Researcher: The target is a Cytophagales Phd/YefM family antitoxin: MTEVNFSLFRDNLEDYLDKVEKENSRMRITNRSCKSSVLMSLDEYNSIMETLYLLGTRANAKRLFASIDQMNSAKKKLHGSEDFLK

The starting minibinder is: GELWEVDFRIGGQPQRLVFESEQEAKYFPRLIKRVVRKRGVDPSDSDAVKRALVDYAAEVVALQ

Modelled complex:
């Protein structure tokens, strides 16, 4: 994770906001070495939250893996084109 | 319960999946696309996708 001190961040605010958006990256902003904050794009934040939702319980993780198997099921393509039985 | 059908494309391939929740239907395509893109895996290889997913999730949680 890239680190940026508070003064540098303040003086170049728009550039750092553009950087996190373009690179979908995270930055640690340090303030007097005692405190720090993380800057990220909204897309990166949503990505983190969505990942935690899908993997945050054993049940969700199991369903996530089953969905990956369903994604590659040959039966879906065959049934979608020629078989109208449920 | 209520089922949520979603259509999306990944690796140039159309997919149609059904989920038991709106959140899973919404988040699954986004997550899989990110994993395939970042790791360069073949989306038709379920084991490769699963391995890449585990590595991606560990990276996301670890915070450097």
């Amino acid at each position: 994770m890239t680190e940026v001190n508070f003064s540098l961040f303040r003086d170049n605010l728009e550039d750092y906001l553009d950087k996190v958006e373009k690179e979908n990256s995270r930055m640690r902003i340090t303030n007097r070495s005692c405190k720090s904050s993380v800057l990220m794009s909204l897309d990166e934040y949503n990505s983190i939250m969505e990942t935690l939702y899908l993997l945050g319980t054993r049940a969700n993780a199991k369903r996530l893996f089953a969905s990956i198997d369903q994604m590659n099921s040959a039966k879906k393509k065959l049934h979608g084109s020629e078989d109208f039985l449920k | 319960g209520e089922l949520w059908e979603v259509d999306f494309r990944i690796g140039g391939q159309p997919q149609r999946l059904v989920f038991e929740s709106e959140q899973e239907a919404k988040y699954f395509p986004r997550l899989i696309k990110r994993v395939v893109r970042k790791r360069g895996v073949d989306p038709s290889d379920s084991d490769a996708v699963k391995r890449a997913l585990v590595d991606y999730a560990a990276e996301v949680v670890a915070l450097q």

Where do they meet?

Modeller: Along a largely helical stretch of the target. Binder helices 1 and 2 cover its hydrophobic Leu54, Leu64, Phe65, Ile68 and Met71, with salt bridges to its Glu50, Arg63 and Asp69. All structures and outcomes here are computed, so experiments might show otherwise.

Researcher: Binder Arg30 pairs with target Glu50, while Val49, Leu63 and Gln64 meet target Ile68, Arg26 and, faintly, Met1. Does Arg30Asn + Val49Met + Leu63Glu + Gln64Ile diminish modelled binding?

Modeller: No, predicted binding is about the same, so the starting design stays. Binder Asn30 hydrogen-bonds to target Glu50, perhaps replacing the salt bridge, while packing fades at binder positions 49 and 63.

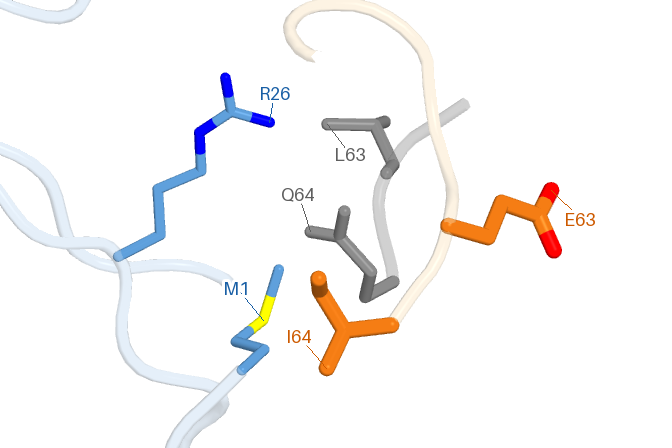
Leu63Glu + Gln64Ile, with old side chains gray, new ones orange, and target Met1 and Arg26 blue. Only one of the repeated predictions is pictured each time, with dashes for its possible hydrogen bonds; the description keeps to bonds found in a majority of the models.

Researcher: Binder Phe8 has no steady contact, and Ser46 hydrogen-bonds to target Asn72. Is Phe8Tyr + Ser46Ile an improvement?

Modeller: No, it is a large predicted step backward. No reliable pose emerges, so contacts cannot explain why.

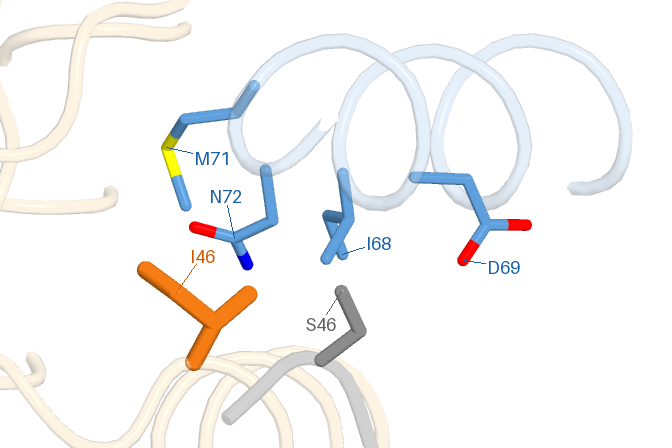
Ser46Ile overlaid on the earlier pose, near target Met71 and Asn72.

Researcher: Would Gln13Val + Ser46Ile + Ala57Ile + Val61Ile compromise the predicted hold? Binder Gln13 has no steady partner, Ser46 bonds to target Asn72, Ala57 grazes target Thr51 and Leu55, and Val61 grazes target Leu52.

Modeller: Unlikely; the modelled hold tightens, making this the best design so far. Binder Ile46 rests against target Met71 and Asn72, Ile57 against target Leu55, Leu64 and Phe65, and Ile61 against target Leu55. The pose shifts, pairing binder Glu20 and Arg37 with target Arg63 and Asp43. Larger side chains plausibly fill hydrophobic gaps, though no mutation can be credited alone.

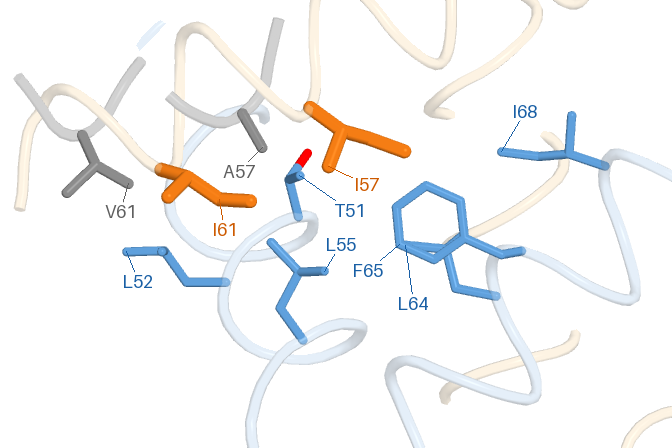
Ala57Ile + Val61Ile beside target Leu55, Leu64 and Phe65.

Researcher: Binder Ser21 brushes target Tyr53, and Leu31 brushes target Thr51, Leu54 and Leu64. Would Ser21Pro + Leu31Arg be expected to raise or lower binding relative to the best design so far?

Modeller: Lower it sharply, by prediction, with no dependable pose. A charge beside leucines may be costly, or proline may strain the loop.

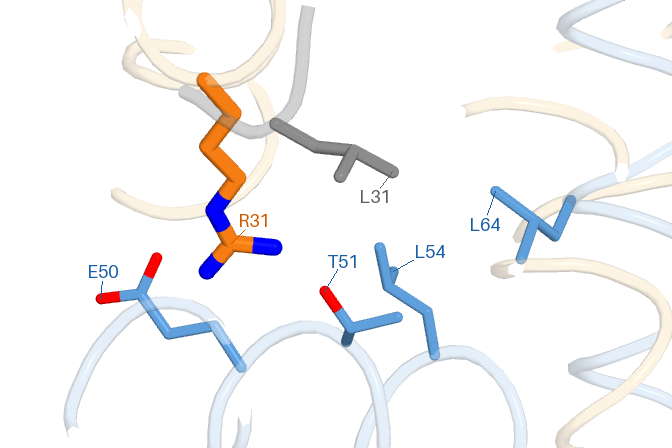
Leu31Arg overlaid on the earlier pose, near target Leu54 and Leu64.

Researcher: Is computed binding diminished by Phe19Leu + Tyr27Phe + Ile46Leu + Leu63Phe? In order, the old residues meet target Ser67 (lightly); Glu50, Tyr53 and Leu54; Met71 and Asn72; and Arg26 and Ile48.

Modeller: Yes, predicted binding falls greatly. The binder's placement is uncertain, leaving the cause unresolved.

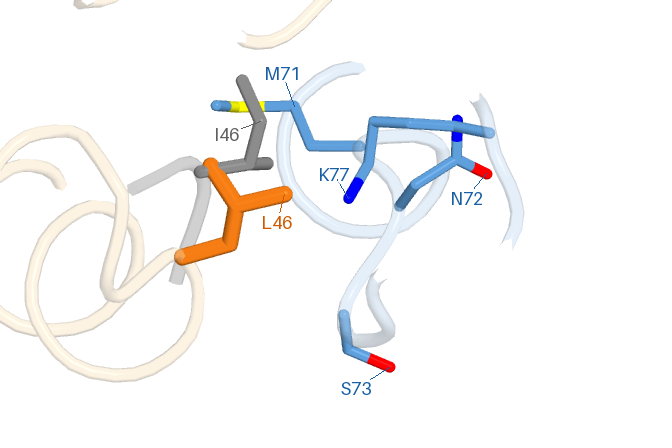
Ile46Leu beside target Met71, Asn72 and Ser73.

Researcher: Binder Glu24 touches target Leu54 and pairs with target Arg63, while Tyr27 and Leu31 sit as before. Is Glu24Ala + Tyr27Phe + Leu31Phe an improvement?

Modeller: No, it is modelled as far worse. Binder Ala24 loses both contacts, Phe27 meets target Thr51 instead of Tyr53, and Phe31 makes only glancing contact. Binder Arg37 also loses target Asp43. The bulkier ring at 31 may unsettle helix 1.

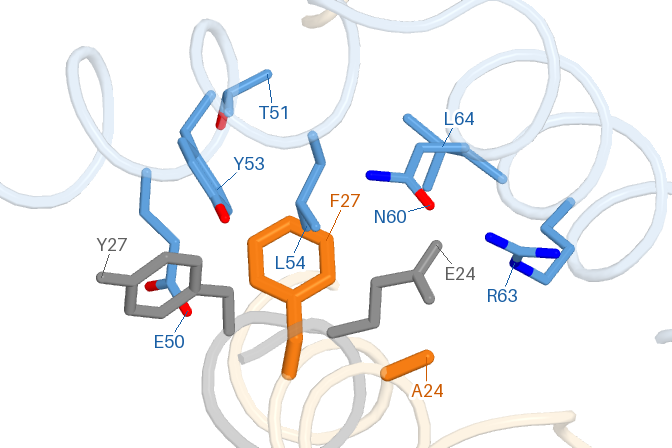
Glu24Ala + Tyr27Phe beside target Tyr53, Leu54 and Arg63.

Researcher: Would Tyr27Phe + Lys38Arg compromise the modelled hold? Binder Tyr27 covers target Glu50, Tyr53 and Leu54; Lys38 touches target Asn24 and pairs with target Glu44.

Modeller: Yes, a weaker hold is expected. Binder Arg38 keeps only the salt bridge, Phe27 again trades target Tyr53 for Thr51, and Arg37 loses target Asp43. Those losses may outweigh new packing on target Met71.

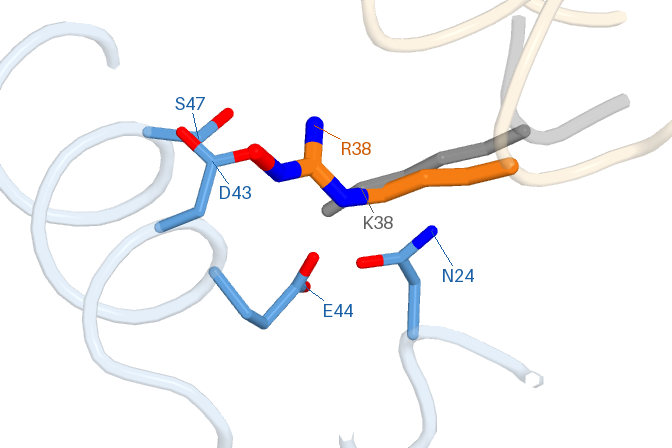
Lys38Arg beside target Asn24, Asp43 and Glu44.

Researcher: Binder Ile32, Ile46 and Leu53 all touch target Met71, and Arg34 pairs with target Asp43. Would Ile32Arg + Arg34Lys + Ile46Ser + Leu53Asp be expected to raise or lower binding?

Modeller: Lower it greatly, the prediction says, without a trustworthy pose. Three hydrophobic side chains turn polar or charged, which probably suits that methionine poorly.

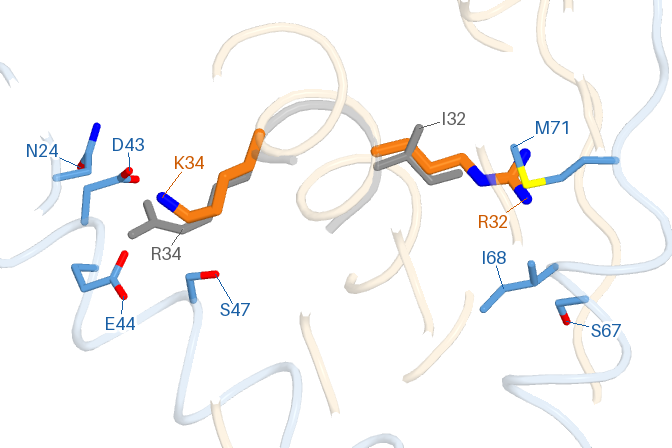
Ile32Arg + Arg34Lys overlaid on the earlier pose, near target Asp43 and Met71.

Researcher: Binder Glu24 and Lys38 form salt bridges with target Arg63 and Glu44. Is predicted binding diminished in the Glu24Gln + Lys38Tyr variant?

Modeller: Yes, modelled binding is diminished. Binder Gln24 contacts target Leu54 and Arg63, and Tyr38 contacts target Asn24, but both bridges vanish, as does binder Arg37's. Lost charge pairing is a plausible cause.

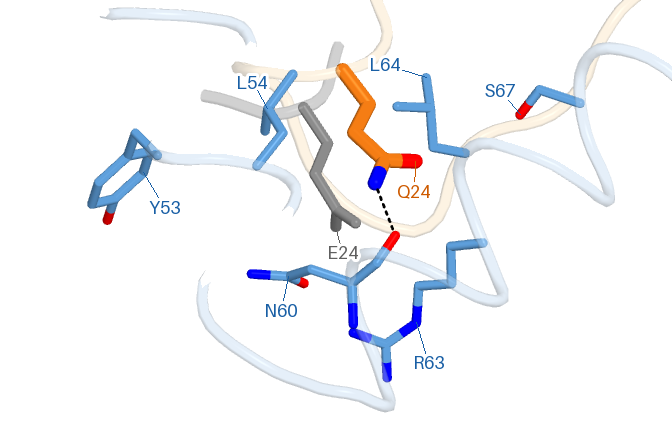
Glu24Gln beside target Leu54 and Arg63.

Researcher: Is Gln15Asn + Leu53Tyr + Leu63Met an improvement? Binder Gln15 bonds to target Asn72's backbone, Leu53 touches target Ile68 and Met71, and Leu63 touches target Arg26 and Ile48.

Modeller: No, it is a predicted step backward. Binder Met63 keeps its partners, but the shorter Asn15 loses the hydrogen bond. Binder Tyr53 bonds to target Leu64's backbone, and the pose shifts, costing helix 1 some packing, perhaps to accommodate the ring.

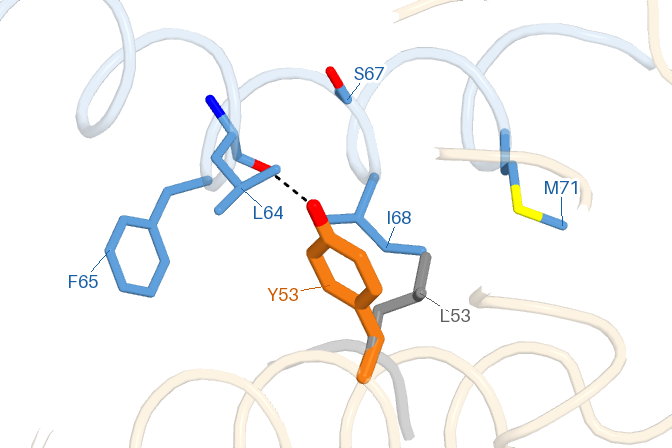
Leu53Tyr beside target Leu64, Ile68 and Met71.

Researcher: Binder Tyr27 lies on target Glu50, Tyr53 and Leu54, and Arg34 meets target Asp43 and Ser47. Would Tyr27Ala + Arg34Lys be expected to compromise the hold?

Modeller: Yes, severely in the prediction, with no credible pose. Alanine removes a broad packing surface, and lysine may not reproduce arginine's reach.

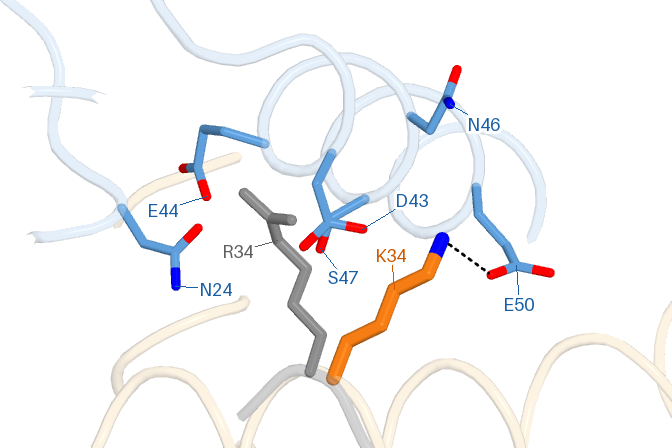
Arg34Lys beside target Asp43, Ser47 and Glu50.

Researcher: Binder Leu17 skims target Ser67, and Lys38 meets target Asn24 and Glu44. Is Leu17Ala + Lys38Arg predicted to raise or lower binding?

Modeller: It is expected to raise it, and this becomes the best design so far. Binder Arg38 keeps both partners and adds a salt bridge to target Asp43 and a hydrogen bond to its backbone. Binder Ala17 still only skims. Arginine's broad tip may span the two acids, but it does not alongside Tyr27Phe, so context seems to matter.

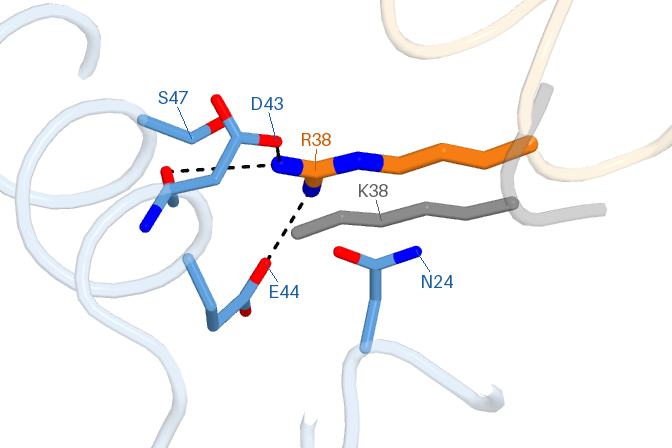
Lys38Arg with target Asn24, Asp43 and Glu44.

Researcher: Binder Gly12 has no steady contact, and Tyr27 still covers target Glu50, Tyr53 and Leu54. Is Gly12Lys + Tyr27Asp an improvement?

Modeller: No, it is a large computed setback, with no settled pose. Aspartate removes the ring and may repel target Glu50.

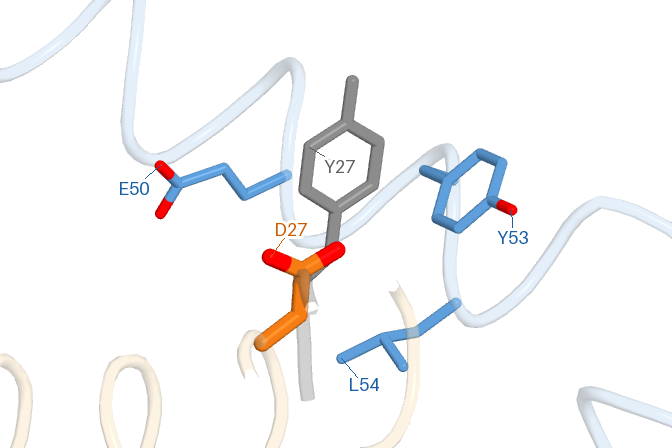
Tyr27Asp beside target Glu50, Tyr53 and Leu54.

Researcher: Binder Glu24 now meets target Tyr53, Leu54 and Asn60, Tyr27 is unchanged, and Pro29 has no steady partner. Would Glu24Ala + Tyr27Phe + Pro29Ile compromise the modelled hold?

Modeller: Unlikely; the predicted hold tightens, and these mutations carry forward. Binder Phe27 keeps tyrosine's partners, Ala24 makes faint contact and Ile29 nothing steady. Binder Phe19 and Phe28 gain target Leu64 and Met71. Replacing proline may regularize helix 1. However, the earlier variant with Glu24Ala + Tyr27Phe also differs at positions 17, 31 and 38, so the cause is not isolated.

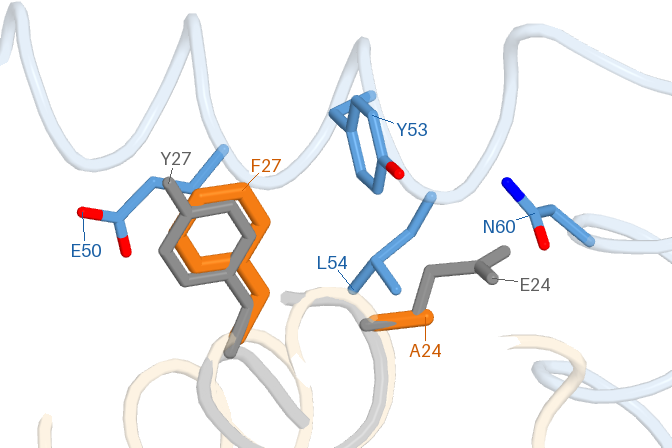
Glu24Ala + Tyr27Phe beside target Glu50, Tyr53, Leu54 and Asn60.

Researcher: Would Gln23Val + Leu31His + Ile46Thr + Lys50Met be expected to raise or lower binding? Binder Gln23 hydrogen-bonds to target Tyr53, Leu31 grazes target Leu54 and Leu64, Ile46 covers target Met71 through Ser73, and Lys50 bonds to the target backbone at Asp69 and Met71.

Modeller: Predicted binding drops steeply, and the pose is unreliable. Lost hydrogen bonds and added polarity at hydrophobic spots could both contribute.

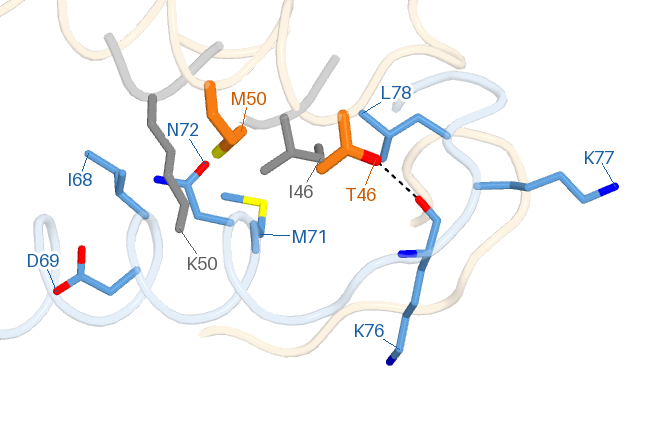
Ile46Thr + Lys50Met beside target Asp69, Met71 and Asn72.

Researcher: Is predicted binding diminished by Ala17Leu + Phe28Tyr + Arg30His + Val60Ala? In order, the old residues meet target Ser67 (lightly); Leu64, Ser67, Ile68 and Met71; Glu50; and Ile48, Thr51 and Leu52.

Modeller: Yes, heavily in the model, which offers no convincing pose. A buried hydroxyl or lost packing at binder position 60 might be responsible.

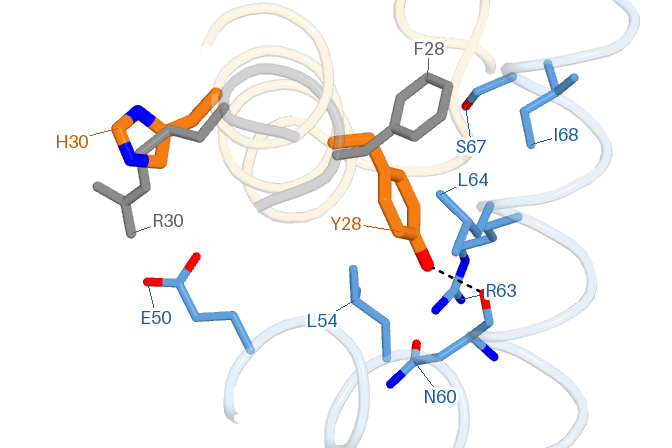
Phe28Tyr + Arg30His beside target Glu50, Leu64 and Ile68.

Researcher: Which design is best overall?

Modeller: The one carrying Gln13Val + Leu17Ala + Glu24Ala + Tyr27Phe + Pro29Ile + Lys38Arg + Ser46Ile + Ala57Ile + Val61Ile. It is predicted to bind far better than the start, through a confidently modelled interface: GELWEVDFRIGGVPQRAVFESEQAAKFFIRLIKRVVRRRGVDPSDIDAVKRALVDYIAEVIALQ

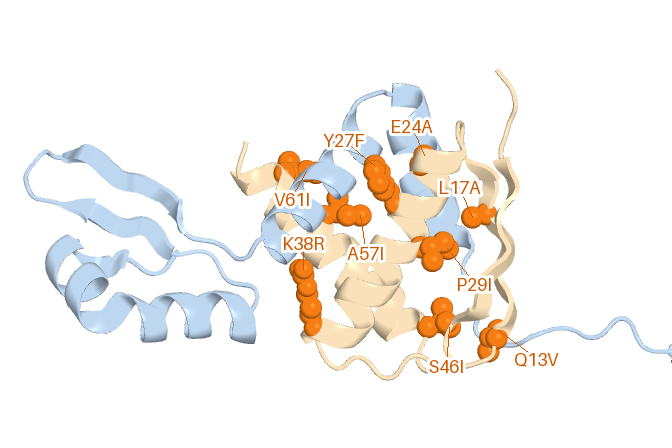
The final complex, with the target pale blue, the binder pale orange, and side chains that differ from the start as orange spheres.

Researcher: What does this target want from a binder?

Modeller: The predictions favor hydrophobic cover for target Leu55, Leu64, Phe65, Ile68 and Met71, supplied by binder Phe28, Ile32, Ile46, Leu53, Ile57 and Ile61, with Val60 on target Ile48 and Leu52. They also favor an aromatic ring at binder position 27, against target Tyr53 and Leu54.

Around that core, they favor complementary polar groups. Binder arginines 30, 34, 37 and 38 face target Asp43, Glu44 and Glu50, although one variant tolerates asparagine at 30. Binder Glu20 and Glu59 pair with target Arg63 and Arg26, while binder Gln15, Gln23, Lys50 and Tyr56 supply hydrogen bonds.

They disfavor variants that put charge into the hydrophobic patch, remove the ring at 27, replace binder Leu31 or swap binder Arg34 for lysine. These mutations all come in combinations, so each preference remains an inference.